Let's begin with the starting design, a 75-residue minibinder modelled against a putative pre-16S rRNA nuclease from Flavobacteriales. Every structure and outcome here is a computed prediction, plausible but untested by experiment.

The target: MSKILAIDFGLKRTGLALSDEGQLFAFGLKTIDSKTLMDELKVLVMKEKIVEIVIGEPKRLDASDSHITQNVRLLKEAVQKNFPEVTVNLLDERFTSKMASAVIAQSGLKKKSREQKGLIDTVSAAIILQDYLQTRIK

The starting design: SKKKIVFNLLKQVKKVVPEEDLDEFEKAYKKAKSGDEDPKEILKFLLSLMKKQFKYNPNKKVQHIFILLQVILQQ

Folding the sequences together gives this model.
Amino acid sequence: MSKILAIDFGLKRTGLALSDEGQLFAFGLKTIDSKTLMDELKVLVMKEKIVEIVIGEPKRLDASDSHITQNVRLLKEAVQKNFPEVTVNLLDERFTSKMASAVIAQSGLKKKSREQKGLIDTVSAAIILQDYLQTRIK
Amino acid sequence: SKKKIVFNLLKQVKKVVPEEDLDEFEKAYKKAKSGDEDPKEILKFLLSLMKKQFKYNPNKKVQHIFILLQVILQQ
């Protein structure tokens, strides 16, 4: 088997998480400026044995986020073109994001802190990936 | 603020720690209260407890706490 990368895409910040080669455990990688995402992916795909990229599809119920949904679709297309050997899937984050928010809120991490914003986004990406991995374990 | 995060994590871990690890967990809790231990060392201990639980426990809360600890310690 090989690794799965999760992308929790946002307009300004993007959280990244990576699985192990056995696809059992999700690890938080980092949070990056969303503008640098494709450059980061080129490095990560070359460095890691990534066979699948999953992209969170947030806020389908919020009309104010129609631009982020379009950007996620365009991101999927760009990733598929740049990495044709990598499987690319969209994930519905509605329920996973709610659970991640609860764990983060109970920790005392605060979105107001710039330093802690990055940690929160990284944790969210890793939780999304871990929950995805659990749906695939049989 | 780091001290507050450690206490919040101790409270979350307490809910899922198995009986066989309670004695060691309570020692870590006491060290956090007294300020005798570096917060980072307390977090490393909690991570080791959650890592042990992760493999044998499909509980999503355990898995999410493990991820939170792992990311915080990367700093």

The binder sat mainly on its fourth helix. Its Ile67, Leu68 and Val71 covered a hydrophobic patch including target Leu119, Val123, Ala126 and Ile127. Binder His64 hydrogen-bonded to target Asp131, and binder Gln70 and Gln74 to the backbone of target Gly28. From the binder's third helix, Phe54 rested against target Phe25, while from its first, Asn8 hydrogen-bonded to the backbone of target Ser107.

## Variant 1

The binder received isoleucine in place of Leu10, tyrosine in place of Gln63, leucine in place of His64 and arginine in place of Gln70. These mutations severely compromised predicted affinity, and the starting design remained the incumbent, our best so far.

No reliable pose emerged, so the new contacts were unknown. Leucine could not have kept histidine's hydrogen bond to target Asp131, but that was only one possible cause.

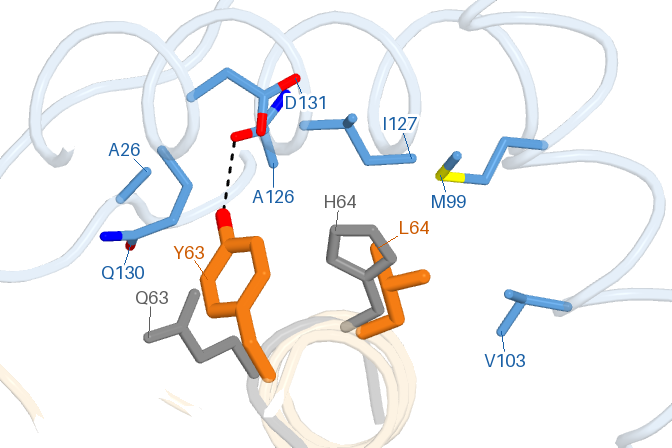
Leucine in place of binder His64 and tyrosine in place of Gln63, near target Met99, Gln130 and Asp131, with old side chains gray, new ones orange and target residues blue. Here and below, any dashes link polar atoms that lie close in one sampled model; the description keeps to bonds found in a majority of the models.

## Variant 2

Here's what glutamate in place of Leu68 did to this binder: it lowered predicted affinity. The fourth-helix leucine had lain against target Ser107 and Val123. Glutamate met target Val103 and Val123, probably a poor home for a charge, and the binder's first helix lost contact with target Gln106 and Ser107. Leucine stayed.

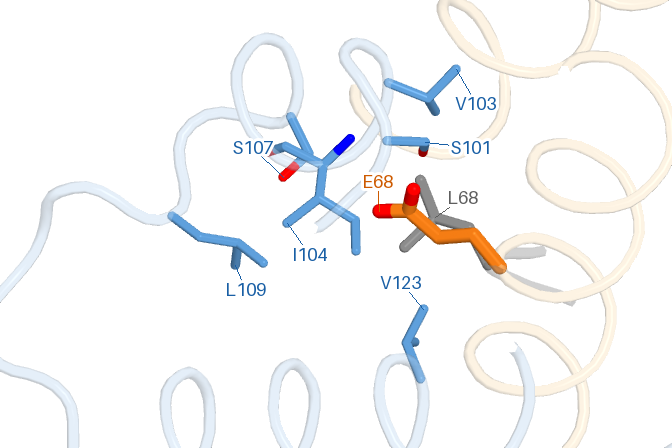
Glutamate in place of binder Leu68, near target Val103, Ser107 and Val123.

## Variant 3

The variant with glutamine in place of Ile67 was predicted to bind about equally well. Isoleucine had touched target Ala126, Ile127 and Gln130, whereas glutamine met target Val103 in a shifted pose. First-helix contacts fell away, but binder Lys51 reached target Phe25 and Phe27, perhaps compensating. The mutation was not carried forward.

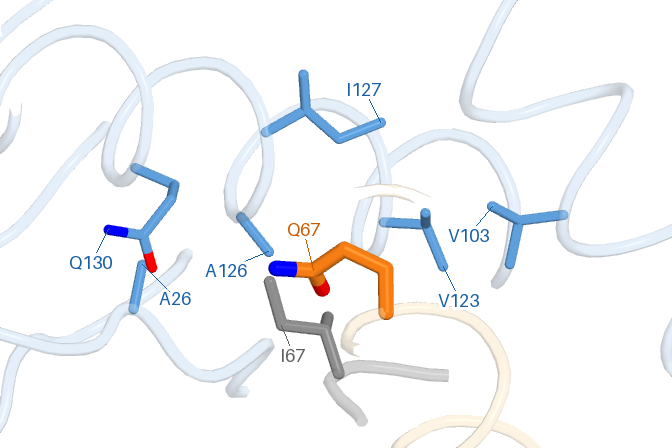
Glutamine in place of binder Ile67, near target Val103, Ala126 and Ile127.

## Variant 4

The binder was altered by arginine in place of Lys4, in its first helix. Its predicted grip was thereby tightened, and this became the incumbent.

Lysine had made no lasting contact, but arginine hydrogen-bonded to the backbone of target Gly108. Its far-reaching guanidinium group apparently gained more than it paid for approaching the like charge of target Lys110. Next door, binder Ile5 settled against target Leu109, though some fourth-helix packing was lost.

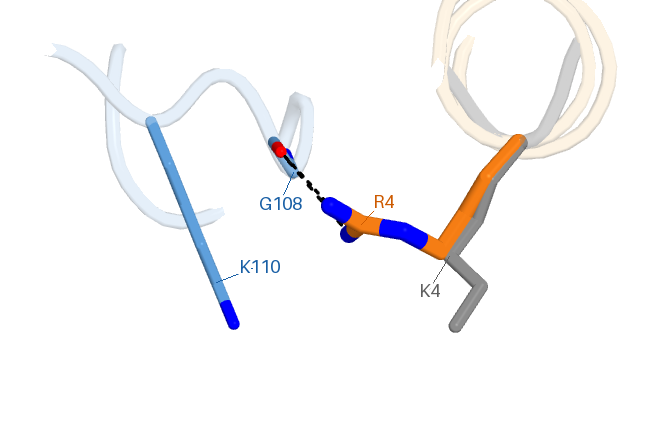
Arginine in place of binder Lys4, near target Gly108 and Lys110, with the old binder laid onto the new pose.

## Variant 5

Incorporating serine in place of Lys60, arginine in place of Gln70, leucine in place of Ile72 and isoleucine in place of Gln74 sharply reduced the binder's predicted affinity. None was kept.

Serine gave up a salt bridge that lysine made with target Asp131 in the incumbent, and the glutamines' hydrogen bonds to target Gly28 disappeared. In a shifted pose, arginine bonded to target Ala26 and Gln130, leucine met target Leu119 and isoleucine met target Phe27. These gains apparently fell short of the losses.

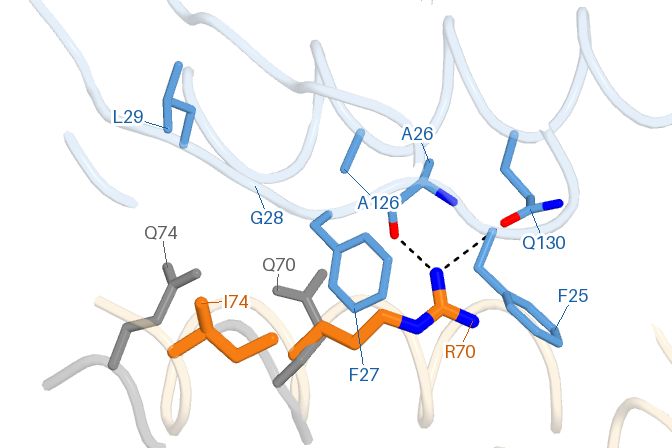
Arginine in place of binder Gln70 and isoleucine in place of Gln74, near target Ala26, Phe27 and Gly28.

## Variant 6

Next the binder took valine in place of Ile5, histidine in place of Lys51, phenylalanine in place of Gln74 and arginine in place of Gln75. These mutations compromised predicted affinity, and the incumbent stood.

Valine still touched target Leu109, but histidine only grazed target Phe25, where lysine had packed. Phenylalanine lost the hydrogen bond to target Gly28 and found no steady partner, while the binder's last residue moved from target Lys111 to Leu119. No single mutation could be blamed.

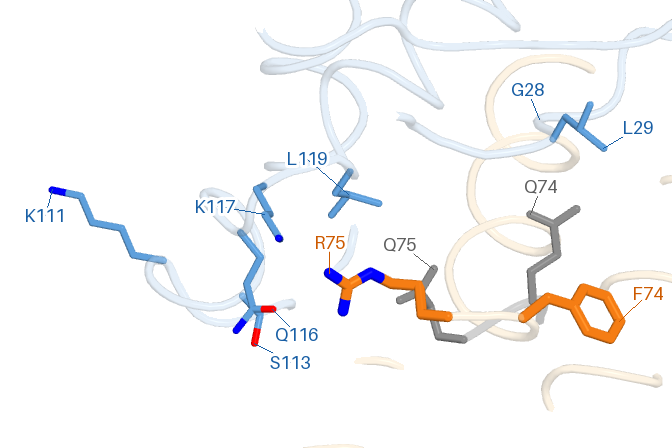
Arginine in place of binder Gln75 and phenylalanine in place of Gln74, near target Gly28, Lys111 and Leu119.

## Variant 7

Here's what asparagine in place of His64 and histidine in place of Gln70 did to this binder: they raised predicted affinity. Both joined the incumbent.

The smaller asparagine kept target Val103 but released Met99, and the new histidine stayed on target Phe27 without the bond to Gly28. Binder Asn8 also let go of target Ser107. Those losses hardly explained a gain, which may have come from the third helix, where binder Leu47 and Met50 now met target Phe25.

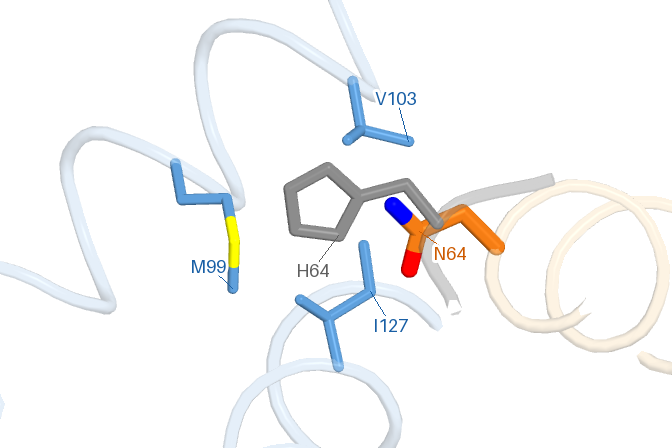
Asparagine in place of binder His64, near target Met99, Val103 and Ile127.

## Variant 8

The variant with lysine in place of Leu47 was predicted to bind far worse, and was dropped. The third-helix leucine had rested on target Phe25; lysine lay against target Phe27 instead, and binder Ile67 lost target Val123. A charged side chain was probably a poor cover for this aromatic surface.

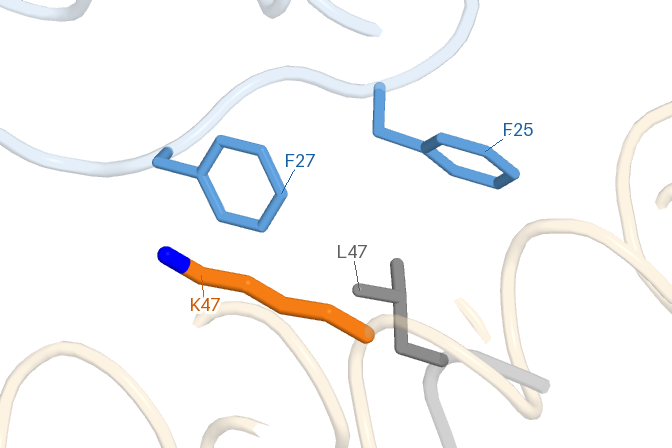
Lysine in place of binder Leu47, near target Phe25 and Phe27.

## Variant 9

The binder was altered by valine in place of Ile5, leucine in place of Phe54, arginine in place of Lys60 and alanine in place of Gln63. Its modelled grip was thereby tightened, and all four were carried forward.

Valine kept target Leu109 and leucine kept target Phe25, each shedding other contacts. Arginine preserved the packing on target Met99 and the salt bridge to Asp131, while alanine gave up a hydrogen bond to target Gln134. Elsewhere, binder Asn8 regained target Ser107, and binder Phe66 reached target Phe25 as binder Leu47 and Met50 left it. Perhaps the smaller side chains let the helices settle better, but the credit belonged to the set.

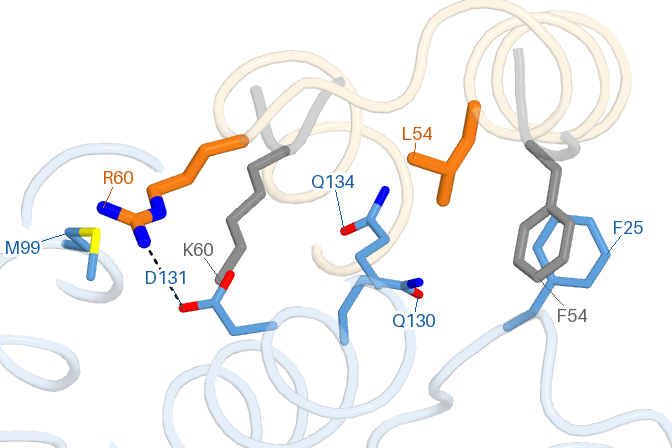
Leucine in place of binder Phe54 and arginine in place of Lys60, near target Phe25, Met99 and Asp131, with the old binder laid onto the new pose.

## Variant 10

Incorporating phenylalanine in place of both Asn8 and Lys55 greatly reduced the binder's computed affinity, so neither stayed. The first-helix ring touched target Gln106 and Ser107 but could not supply asparagine's hydrogen bond. The third-helix ring gained packing on target Leu24 and Phe25, yet binder Leu9, Asn64 and Leu68 all lost contacts. The added bulk may have disturbed the wider fit.

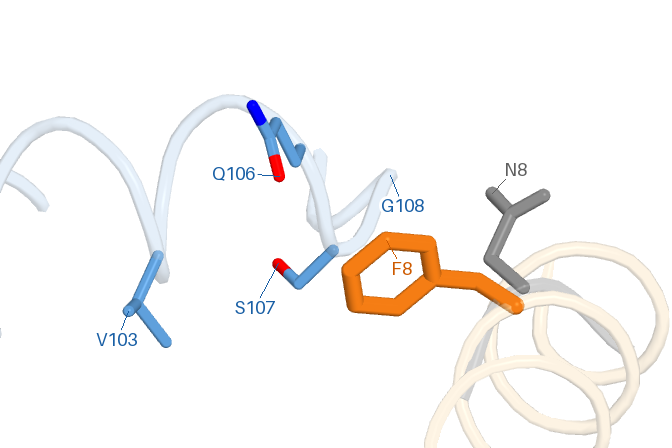
Phenylalanine in place of binder Asn8, near target Gln106 and Ser107.

## Variant 11

The binder then took serine in place of Asn8, asparagine in place of Arg60, serine in place of Gln74 and tyrosine in place of Gln75. These mutations badly compromised predicted affinity and were discarded.

The salt bridge to target Asp131 went, as did hydrogen bonds to target Ser107, Gly28 and Lys111. Binder Ser8 bonded to the backbone of target Gln106 instead, and tyrosine leaned on target Gln116 and Leu119, seemingly a poor return for those polar links.

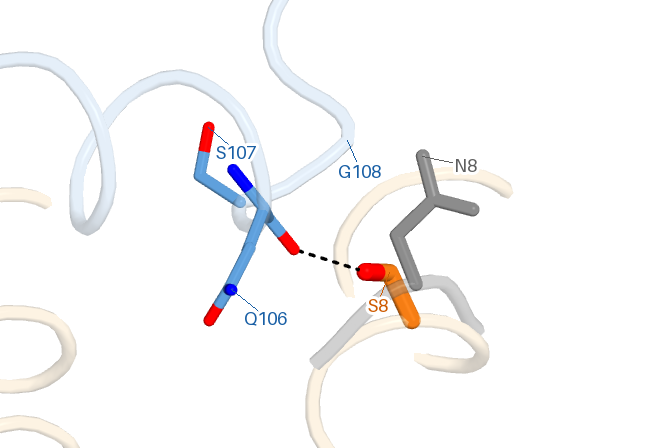
Serine in place of binder Asn8, near target Gln106, Ser107 and Gly108.

## Variant 12

Here's what tyrosine in place of Phe66 did to this binder: it lowered predicted affinity steeply. The fourth-helix phenylalanine had lain against target Phe25 and Phe27. Tyrosine hydrogen-bonded to the backbone of target Ala26 but left Phe27, while binder Val5 and Asn8 lost their hold on target Leu109 and Ser107. Accommodating the hydroxyl probably cost more than its bond repaid. Phenylalanine stayed.

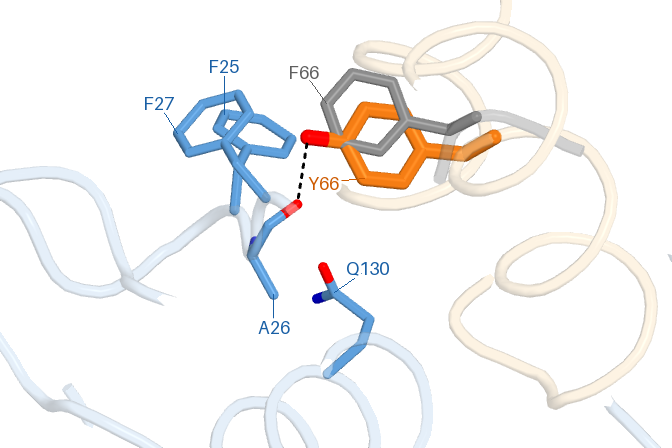
Tyrosine in place of binder Phe66, near target Phe25, Ala26 and Phe27.

## Variant 13

The variant with tryptophan in place of Phe66 and phenylalanine in place of Gln75 was predicted to bind much worse, leaving the incumbent in place.

Tryptophan kept target Phe25 and Phe27 and, like tyrosine, bonded to the backbone of target Ala26. Again binder Asn8 lost its hydrogen bond, suggesting a similar disturbance. However, the binder's last residue also traded a hydrogen bond to target Lys111 for packing on Leu119, so the blame could not be separated.

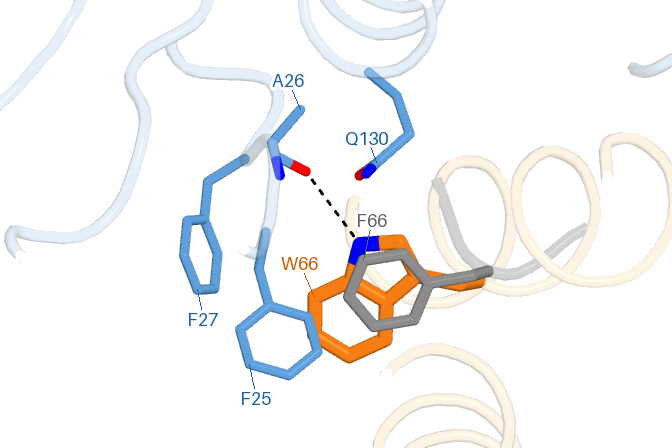
Tryptophan in place of binder Phe66, near target Phe25, Ala26 and Phe27.

## Variant 14

The binder was altered by glutamine in place of Asn8 and aspartate in place of Gln75. Its predicted grip was thereby greatly loosened, and neither was retained.

Glutamine offered the same amide on a longer stalk, yet only brushed target Ser107, hinting that length mattered. Aspartate might have paired with target Lys111, but it made no stable contact.

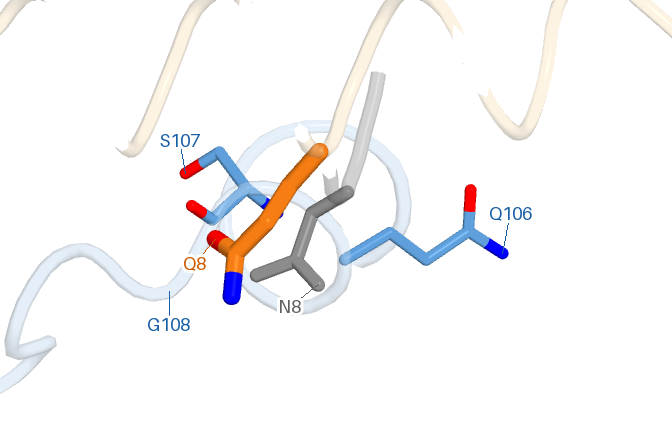
Glutamine in place of binder Asn8, near target Gln106, Ser107 and Gly108.

## Variant 15

Incorporating serine in place of both Asn8 and Gln74 strongly reduced the binder's expected affinity, and the incumbent held. Neither serine kept a steady contact with the target. They were probably too short to reproduce the amides' hydrogen bonds to the backbones of target Ser107 and Gly28.

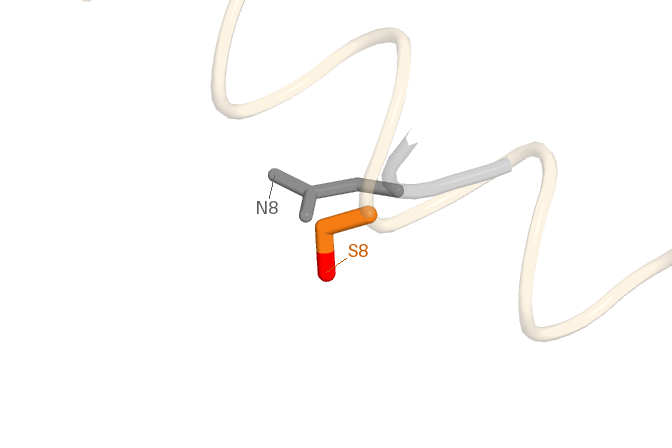
Serine in place of binder Asn8, with the old binder laid onto the new pose and no target residue near enough to draw.

## Variant 16

The mutation putting glutamate in place of binder Gln74 roughly spared predicted affinity, though it was not adopted. The hydrogen bond to target Gly28 vanished with nothing replacing it, so that bond seemed dispensable. By inference, the previous variant had probably suffered more from losing binder Asn8.

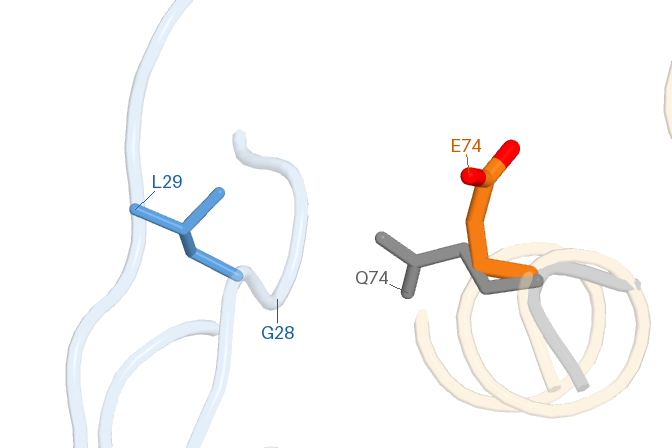
Glutamate in place of binder Gln74, near target Gly28 and Leu29.

## Variant 17

Here's what tyrosine in place of Asn8 and aspartate in place of Ile72 did to this binder: they lowered computed affinity substantially, and were set aside.

Tyrosine lay against target Gln106 and Ser107, with the backbone hydrogen bond moving from the latter to the former. Aspartate still touched target Leu109, but put a charge where a hydrophobic partner had been. Either change could have hurt.

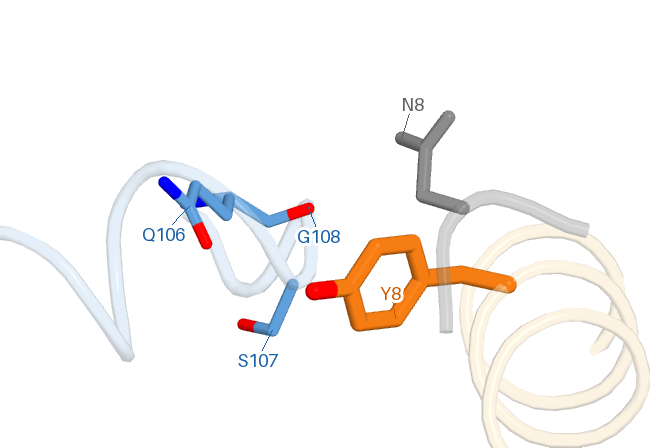
Tyrosine in place of binder Asn8, near target Gln106, Ser107 and Gly108.

## The final design

The best design overall was variant 9, predicted to bind far better than the start, with a confidently modelled interface. It carried Arg4, Val5, Leu54, Arg60, Ala63, Asn64 and His70.

Its sequence: SKKRVVFNLLKQVKKVVPEEDLDEFEKAYKKAKSGDEDPKEILKFLLSLMKKQLKYNPNRKVANIFILLHVILQQ

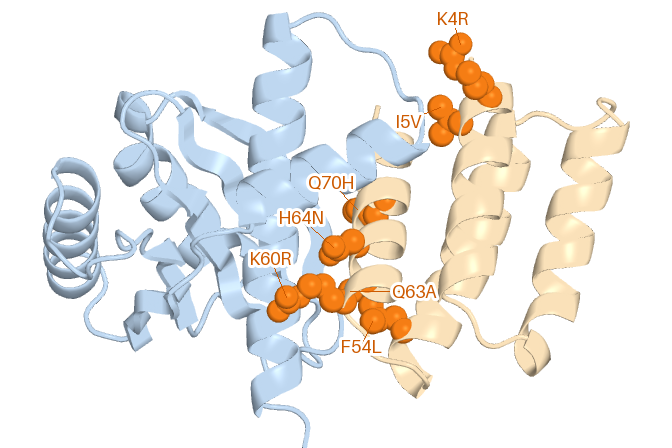
The final complex, with the target pale blue, the binder pale orange and side chains that differ from the start as orange spheres.

So what did this target want? At the centre, the predictions favored hydrophobic binder residues at 67, 68, 71 and 72, facing target Val103, Leu109, Val123 and their neighbours, although 67 tolerated glutamine. They favored covering target Phe25 and Phe27 with binder Leu54, Phe66 and His70, and keeping a positive charge at binder position 60 opposite target Asp131.

On the binder's first helix, they favored hydrogen bonds to the target backbone: arginine at 4 for target Gly108, the only gain isolated by a single mutation, and asparagine at 8 for target Ser107. Every variant replacing that asparagine fared far worse, though each carried other mutations too.

They argued against lysine at binder position 47, glutamate at 68, and tyrosine or possibly tryptophan at 66. In short, the predictions favored keeping those charges off the target's hydrophobic surfaces, and adding hydrogen bonds only where the rest of the fit could accommodate them.